The target is the small subunit of exodeoxyribonuclease 7 from Myxococcia, possibly a single domain of it.

Target sequence: MGQHQSPQTFDESTASFEQVLERLQGVVERLESGELKLEESLAAFEEGIRLARAGERRLDEVERRVEQLLSSGDTLETRALVEKEP

The site is a largely helical, leucine-rich surface bordered by acidic residues. A 71-residue minibinder covers it with two helices and their connecting loop.

Starting design: MKEEILEELREIKEEFLDDAVEVTEKFEELKENPENPEDSEEAIEVRREMAEVLARIDTEFIKFLAEYFNQ

Structure prediction before any mutation:
Amino acid sequence: MGQHQSPQTFDESTASFEQVLERLQGVVERLESGELKLEESLAAFEEGIRLARAGERRLDEVERRVEQLLSSGDTLETRALVEKEP
Amino acid sequence: MKEEILEELREIKEEFLDDAVEVTEKFEELKENPENPEDSEEAIEVRREMAEVLARIDTEFIKFLAEYFNQ
Repeated sequence: MGQHQSPQTFDESTASFEQVLERLQGVVERLESGELKLEESLAAFEEGIRLARAGERRLDEVERRVEQLLSSGDTLETRALVEKEP
Repeated sequence: MKEEILEELREIKEEFLDDAVEVTEKFEELKENPENPEDSEEAIEVRREMAEVLARIDTEFIKFLAEYFNQ
């Protein structure tokens, strides 16, 4: 059980949607705090944009999985028969 | 229902990109004017607008979770 979390450099490609939302809210709070210099604000804003894009990708993945499940419930037998017919 | 939520989210994602560009342009104009100190009203407003753009998309993500998966 390690004390150091070296792989915790935030990786948008593997972060959960909840982790993305937490980071995004943190960026918003920093921008609202007035503690950032102007150039730091741009950097934070750009990080926020990247987080928003990562959130979009996570939602796209969720949508795809949900549509797959709904298709399985409604058309599973039909699609399985068609696709499994070699 | 869920299809309406997904369409609403897509529209908000497109608005987010447009707003992000607009705020970035305001930032660039602010930076080009050396008479604008970091604590000027313009600098404060641009930072607030940055926060508002991000907060809006964040709120929509949370709304999506609450409506799409809270059932």

All structures and binding outcomes here come from calculation, not experiment. Each design is made from, and compared with, the best so far, called the working design.

## Design 1: A20R

Binder Ala20 only grazes target Phe45 and Ile49. A20R underperforms in silico and is dropped. The arginine packs against Ile49 but lies near target Arg53, suggesting charge repulsion.

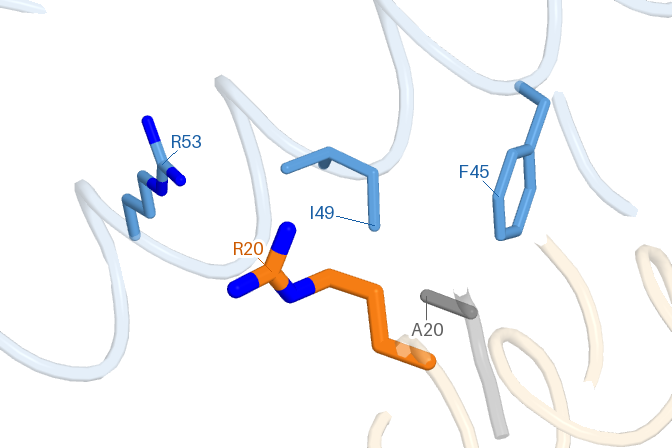
A20R beside target Phe45, Ile49 and Arg53, with the old side chain gray, the new one orange and target residues blue. In every panel, a dashed line is a polar contact in that particular model; the description keeps to bonds found in a majority of the models.

## Design 2: L6A+P34N

Binder Leu6 rests on target Glu63, while loop residue Pro34 has no steady contact. The calculation favors the pair, which becomes the working design. Ala6 just brushes Glu63, Asn34 stays free of the target, and binder Leu65 gains target Leu59. These contacts do not clearly explain the gain.

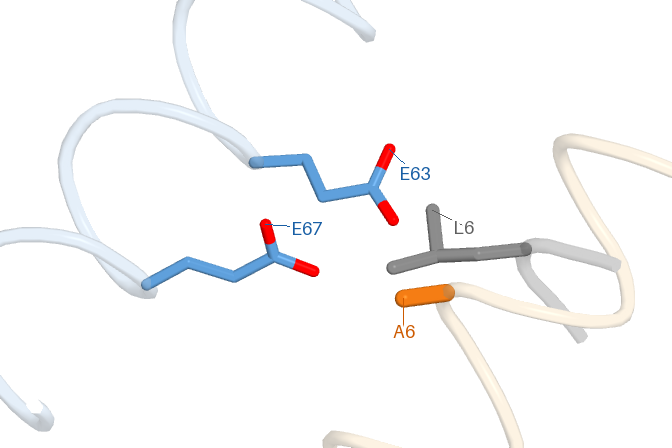
L6A beside target Glu63 and Glu67.

## Design 3: F16Y+F27L+A55Y

Binder Phe16 contacts target Ile49 and Ala52, Phe27 covers target Leu38 and Leu42, and Ala55 meets target Val28. This design is expected to be a weaker binder and is discarded. All three positions keep their partners, and Tyr16 adds a hydrogen bond to target Glu56. Binder Val23, Arg47 and Leu65 lose packing, however, perhaps because the altered sizes shift the fit.

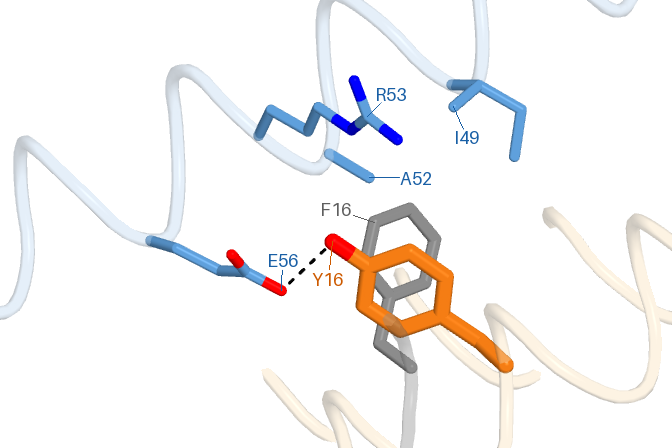
F16Y among target Ile49, Ala52, Arg53 and Glu56.

## Design 4: L65Y

Binder Leu65, late in the second helix, touches target Phe17 and Leu59. L65Y performs about equally in silico, so leucine stays. Tyrosine keeps Phe17 and exchanges Leu59 for packing and a hydrogen bond with target Glu18, apparently an even trade.

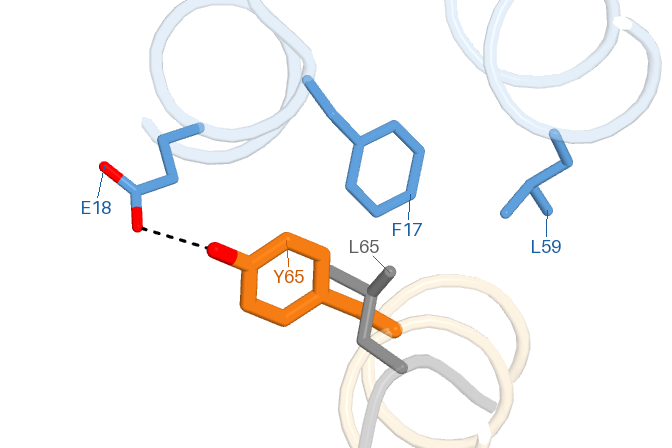
L65Y with target Phe17, Glu18 and Leu59.

## Design 5: L9G+A51V

Binder Leu9 lies against target Leu59, and Ala51 against target Glu32. The pair is disfavored by the calculation and set aside. Val51 adds target Leu31, but Gly9 makes no steady contact, and binder Arg47, Ala55 and Leu65 lose packing. Glycine may leave a gap and loosen the helix, though valine could also contribute.

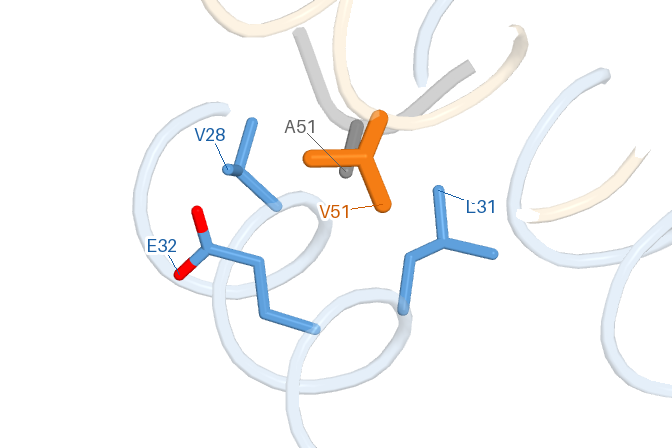
A51V near target Val28, Leu31 and Glu32.

## Design 6: K31M+D58L+F64I

Binder Lys31 forms a salt bridge with target Glu39, Asp58 sits on target Leu24, and Phe64 on target Leu59. The combination outperforms the working design in silico and replaces it. Met31 gives up the salt bridge, Ile64 keeps Leu59, and Leu58 spreads over target Leu21, Leu24 and Gln25. Replacing a charge on this hydrophobic patch plausibly helps, but that edit is not tested alone.

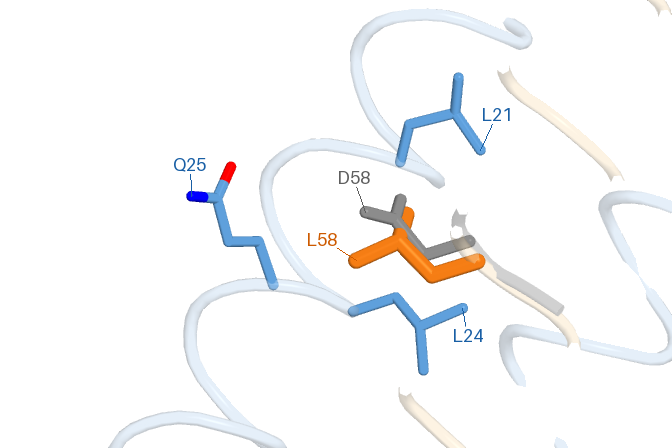
D58L against target Leu21, Leu24 and Gln25.

## Design 7: A6V+P37I+A51G

Binder Ala6 now packs against target Glu63, Pro37 skims target Leu38, and Ala51 meets target Glu32. The result is expected to be a weaker binder and is not kept. Val6 retains Glu63 and Ile37 settles onto Leu38, while Gly51 scarcely reaches the target. Lost packing or helix stability at the glycine is one possible cause.

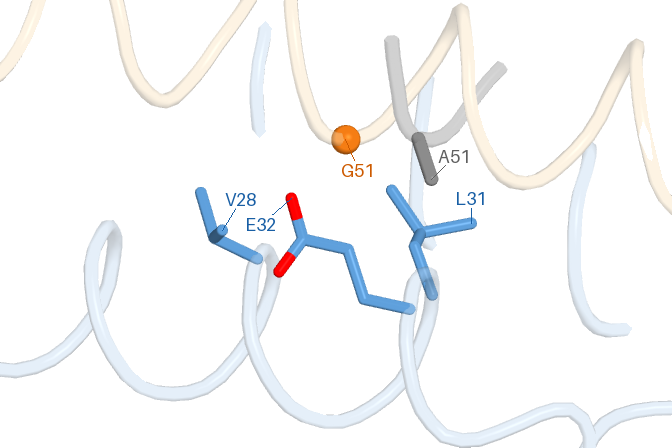
A51G near target Val28, Leu31 and Glu32.

## Design 8: A51Q+L54Y+F61D

Binder Ala51 touches target Glu32, and Leu54 nests among target Leu24, Phe45 and Gly48. Binder Phe61 spans target Phe17, Leu21, Ala52, Gly55, Glu56 and Leu59. The calculation strongly disfavors these edits, and they are dropped. No reliable pose emerges, so the new contacts are unknown. Crowding by tyrosine and burial of aspartate are both plausible causes.

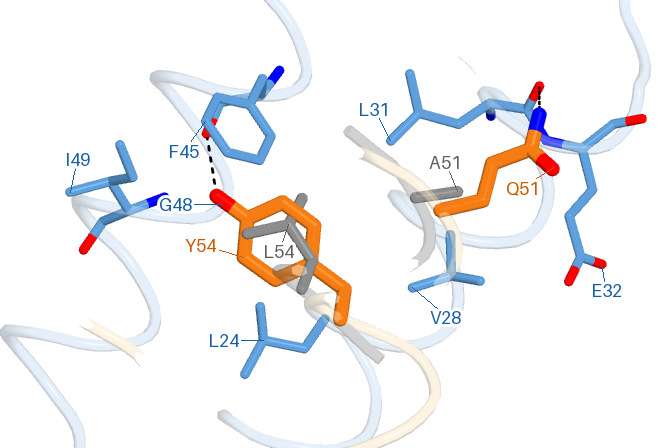
L54Y+A51Q with target residues including Leu24, Glu32, Phe45 and Gly48.

## Design 9: A6N+R47F+M50V

Binder Ala6 contacts target Glu63, Arg47 contacts target Leu38 and Ser41, and Met50 reaches target Leu31, Ser41, Leu42 and Phe45. This design underperforms badly in silico and is rejected. It cannot be placed on the target with confidence. Valine may lack methionine's reach, but the other edits could matter as much.

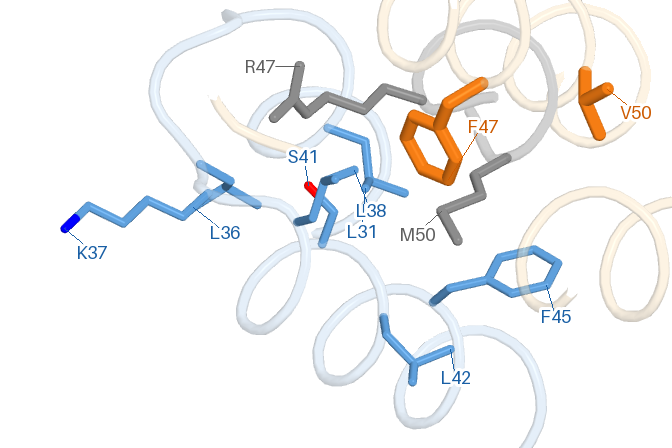
R47F+M50V laid onto the earlier design's pose, near target Leu31, Leu38, Ser41, Leu42 and Phe45.

## Design 10: K2L

Binder Lys2, at the start of the first helix, only brushes target Val66. K2L is expected to give a stronger binder and joins the working design. Leucine packs against target Val66, Glu67 and Leu70, probably extending the hydrophobic interface at its edge.

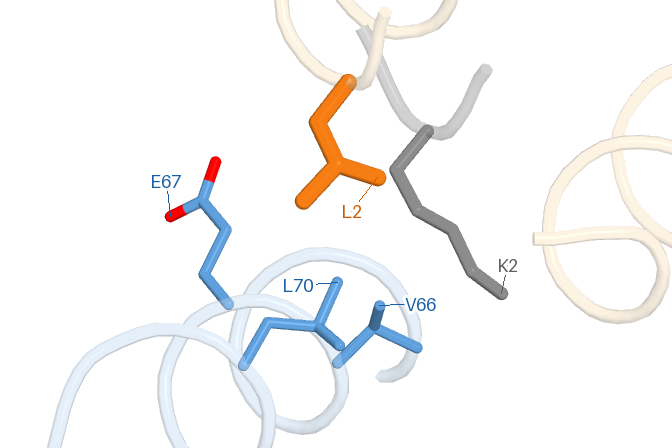
K2L beside target Val66, Glu67 and Leu70.

## Design 11: A20R

In the current working design, binder Ala20 packs against target Ile49. A20R is heavily disfavored by the calculation, and alanine stays. Arginine again approaches target Arg53, while binder Leu2, Ala51 and Tyr68 lose some packing. Repulsion would account for the results in both backgrounds.

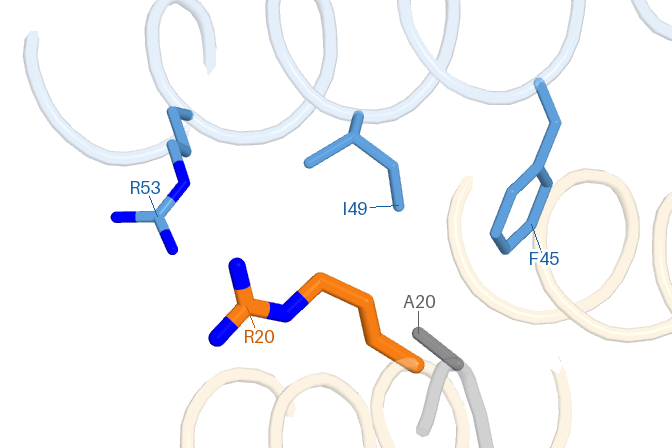
A20R beside target Phe45, Ile49 and Arg53.

## Design 12: R47I

Binder Arg47 hydrogen-bonds to the backbone of target Leu36 and lies along target Leu38 and Ser41. In silico, R47I underperforms by a wide margin and is discarded. Isoleucine keeps the packing and adds target Leu31 but cannot make the hydrogen bond. Binder Glu38 also loses its bond to the target backbone, suggesting that arginine supports a polar network at the target's loop.

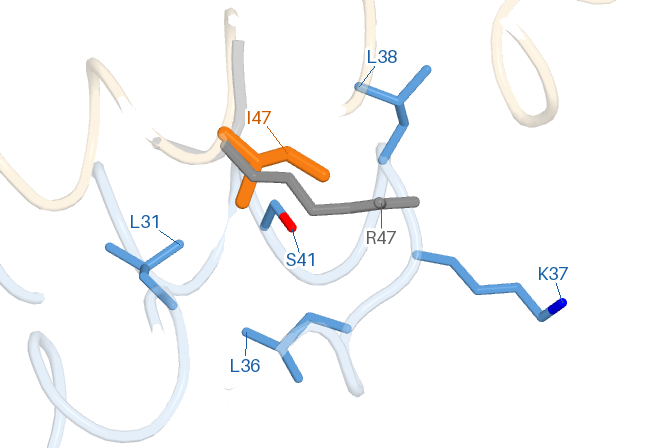
R47I among target Leu31, Leu36, Lys37, Leu38 and Ser41.

## Design 13: E38R+A43S+L65G

Binder Glu38 lies against target Lys37 and Leu38, hydrogen-bonding to the latter's backbone. Binder Ala43 also touches Leu38, and Leu65 touches target Phe17. A much weaker binder is expected, so the working design stands. Arg38 loses the hydrogen bond and puts positive charge near Lys37, while Ser43 and Gly65 retain only faint contact. Repulsion and lost packing may both contribute.

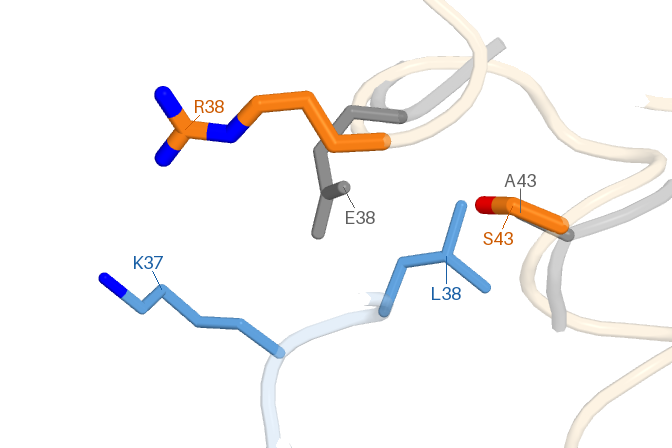
E38R+A43S near target Lys37 and Leu38, with the old binder laid onto the new pose.

## Design 14: E38D+F61L

Binder Glu38 holds target Lys37 and Leu38, while Phe61 bridges the target helices bearing Phe17 and Leu59. The pair is strongly disfavored by the calculation and dropped. Asp38 keeps only the backbone hydrogen bond, Leu61 reaches only target Phe17 and Leu21, and binder Lys13 loses its salt bridge to target Asp60. Leucine seems too small to span both helices.

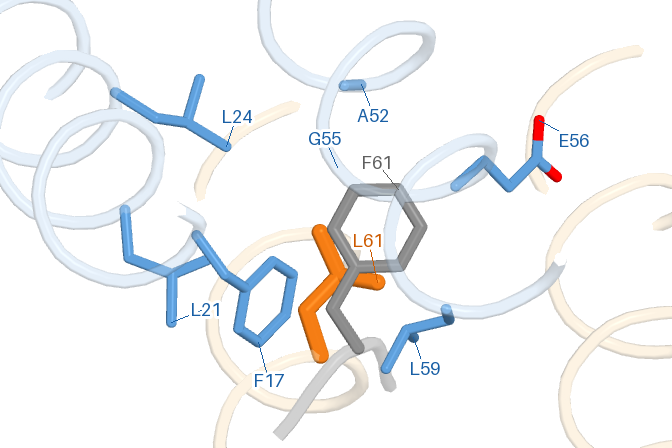
F61L among target residues including Phe17, Leu21, Ala52 and Leu59.

## Design 15: E38D+L65H+Y68L

Binder Glu38 contacts the target's loop, Leu65 meets target Phe17, and Tyr68 covers target Val62 and Glu63. The calculation shows no clear preference, and the edits are not adopted. Asp38 keeps the hydrogen bond, His65 keeps Phe17, and Leu68 keeps Val62. Because E38D is tolerated here, F61L is the likelier cause of the previous design's decline.

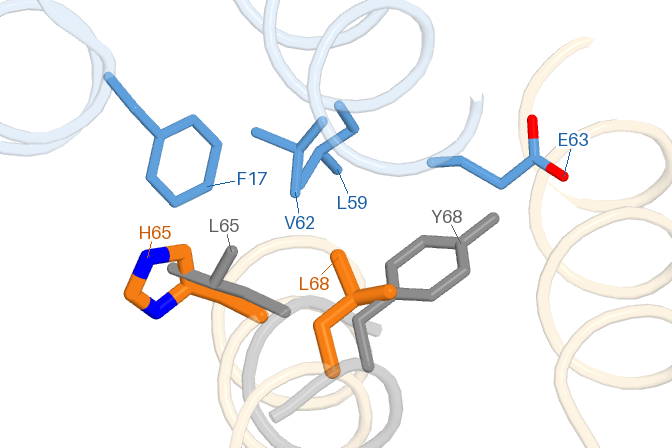
L65H+Y68L with target Phe17, Leu59, Val62 and Glu63.

## Design 16: L54A

Binder Leu54 fills the space among target Leu24, Phe45 and Gly48. L54A greatly underperforms in silico, so leucine is retained. Alanine only grazes target Val28, Leu31 and Phe45, and binder Met50 loses Leu31. The edit probably leaves a cavity in the middle of the interface.

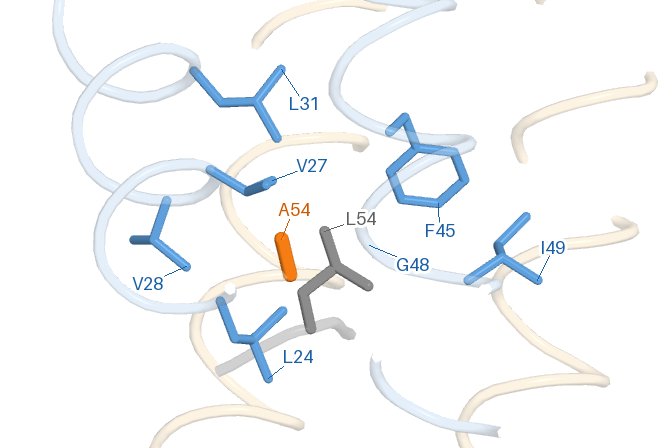
L54A among target residues including Leu24, Val28, Phe45 and Gly48.

## Design 17: E28N+L65H+Y68L

Binder Glu28 has no steady target contact, Leu65 touches target Phe17, and Tyr68 touches target Val62 and Glu63. This combination outperforms the working design in silico and is adopted. Asn28 remains off the interface, His65 contacts target Phe17 and Leu59, and Leu68 keeps both partners. Binder Pro37 gains target Leu38, and Phe61 gains target Leu24. Design 15 shares L65H+Y68L, so the difference may come from retaining Glu38, adding Asn28, or both.

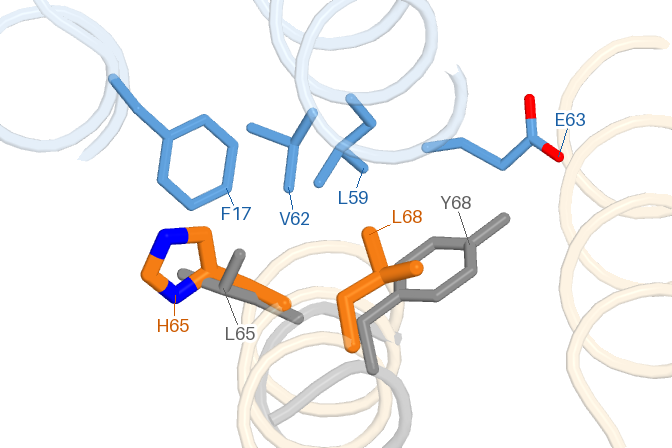
L65H+Y68L with target Phe17, Leu59, Val62 and Glu63.

## What the predictions favor

Design 17 is the best overall and is expected to be a far stronger binder than the start. It carries K2L+L6A+E28N+K31M+P34N+D58L+F64I+L65H+Y68L.

Final design: MLEEIAEELREIKEEFLDDAVEVTEKFNELMENNENPEDSEEAIEVRREMAEVLARILTEFIKIHAELFNQ

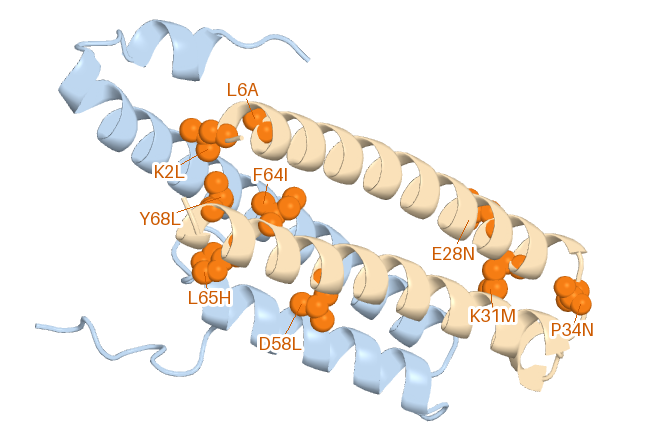
The final complex, with the target pale blue, the binder pale orange and side chains that differ from the start as orange spheres.

The predictions favor a closely fitted hydrophobic face on the binder's second helix. Leucine at 54 has the most direct support, while the evidence for methionine at 50, leucine at 58 and phenylalanine at 61 comes from combined edits. On the first helix, leucine at 2 extends the packing supplied by binder Leu9, Phe16 and Phe27. At the target's loop, they favor hydrogen bonding from binder Arg47 and an acidic residue at binder position 38. Binder positions 65 and 68 are more permissive.

The calculations argue against positive charge at binder position 20, and probably at 38, where the target has basic residues nearby. They also disfavor shrinking the central hydrophobic side chains or making binder position 47 hydrophobic. Every design that introduces a helical glycine underperforms in silico, although always alongside other edits.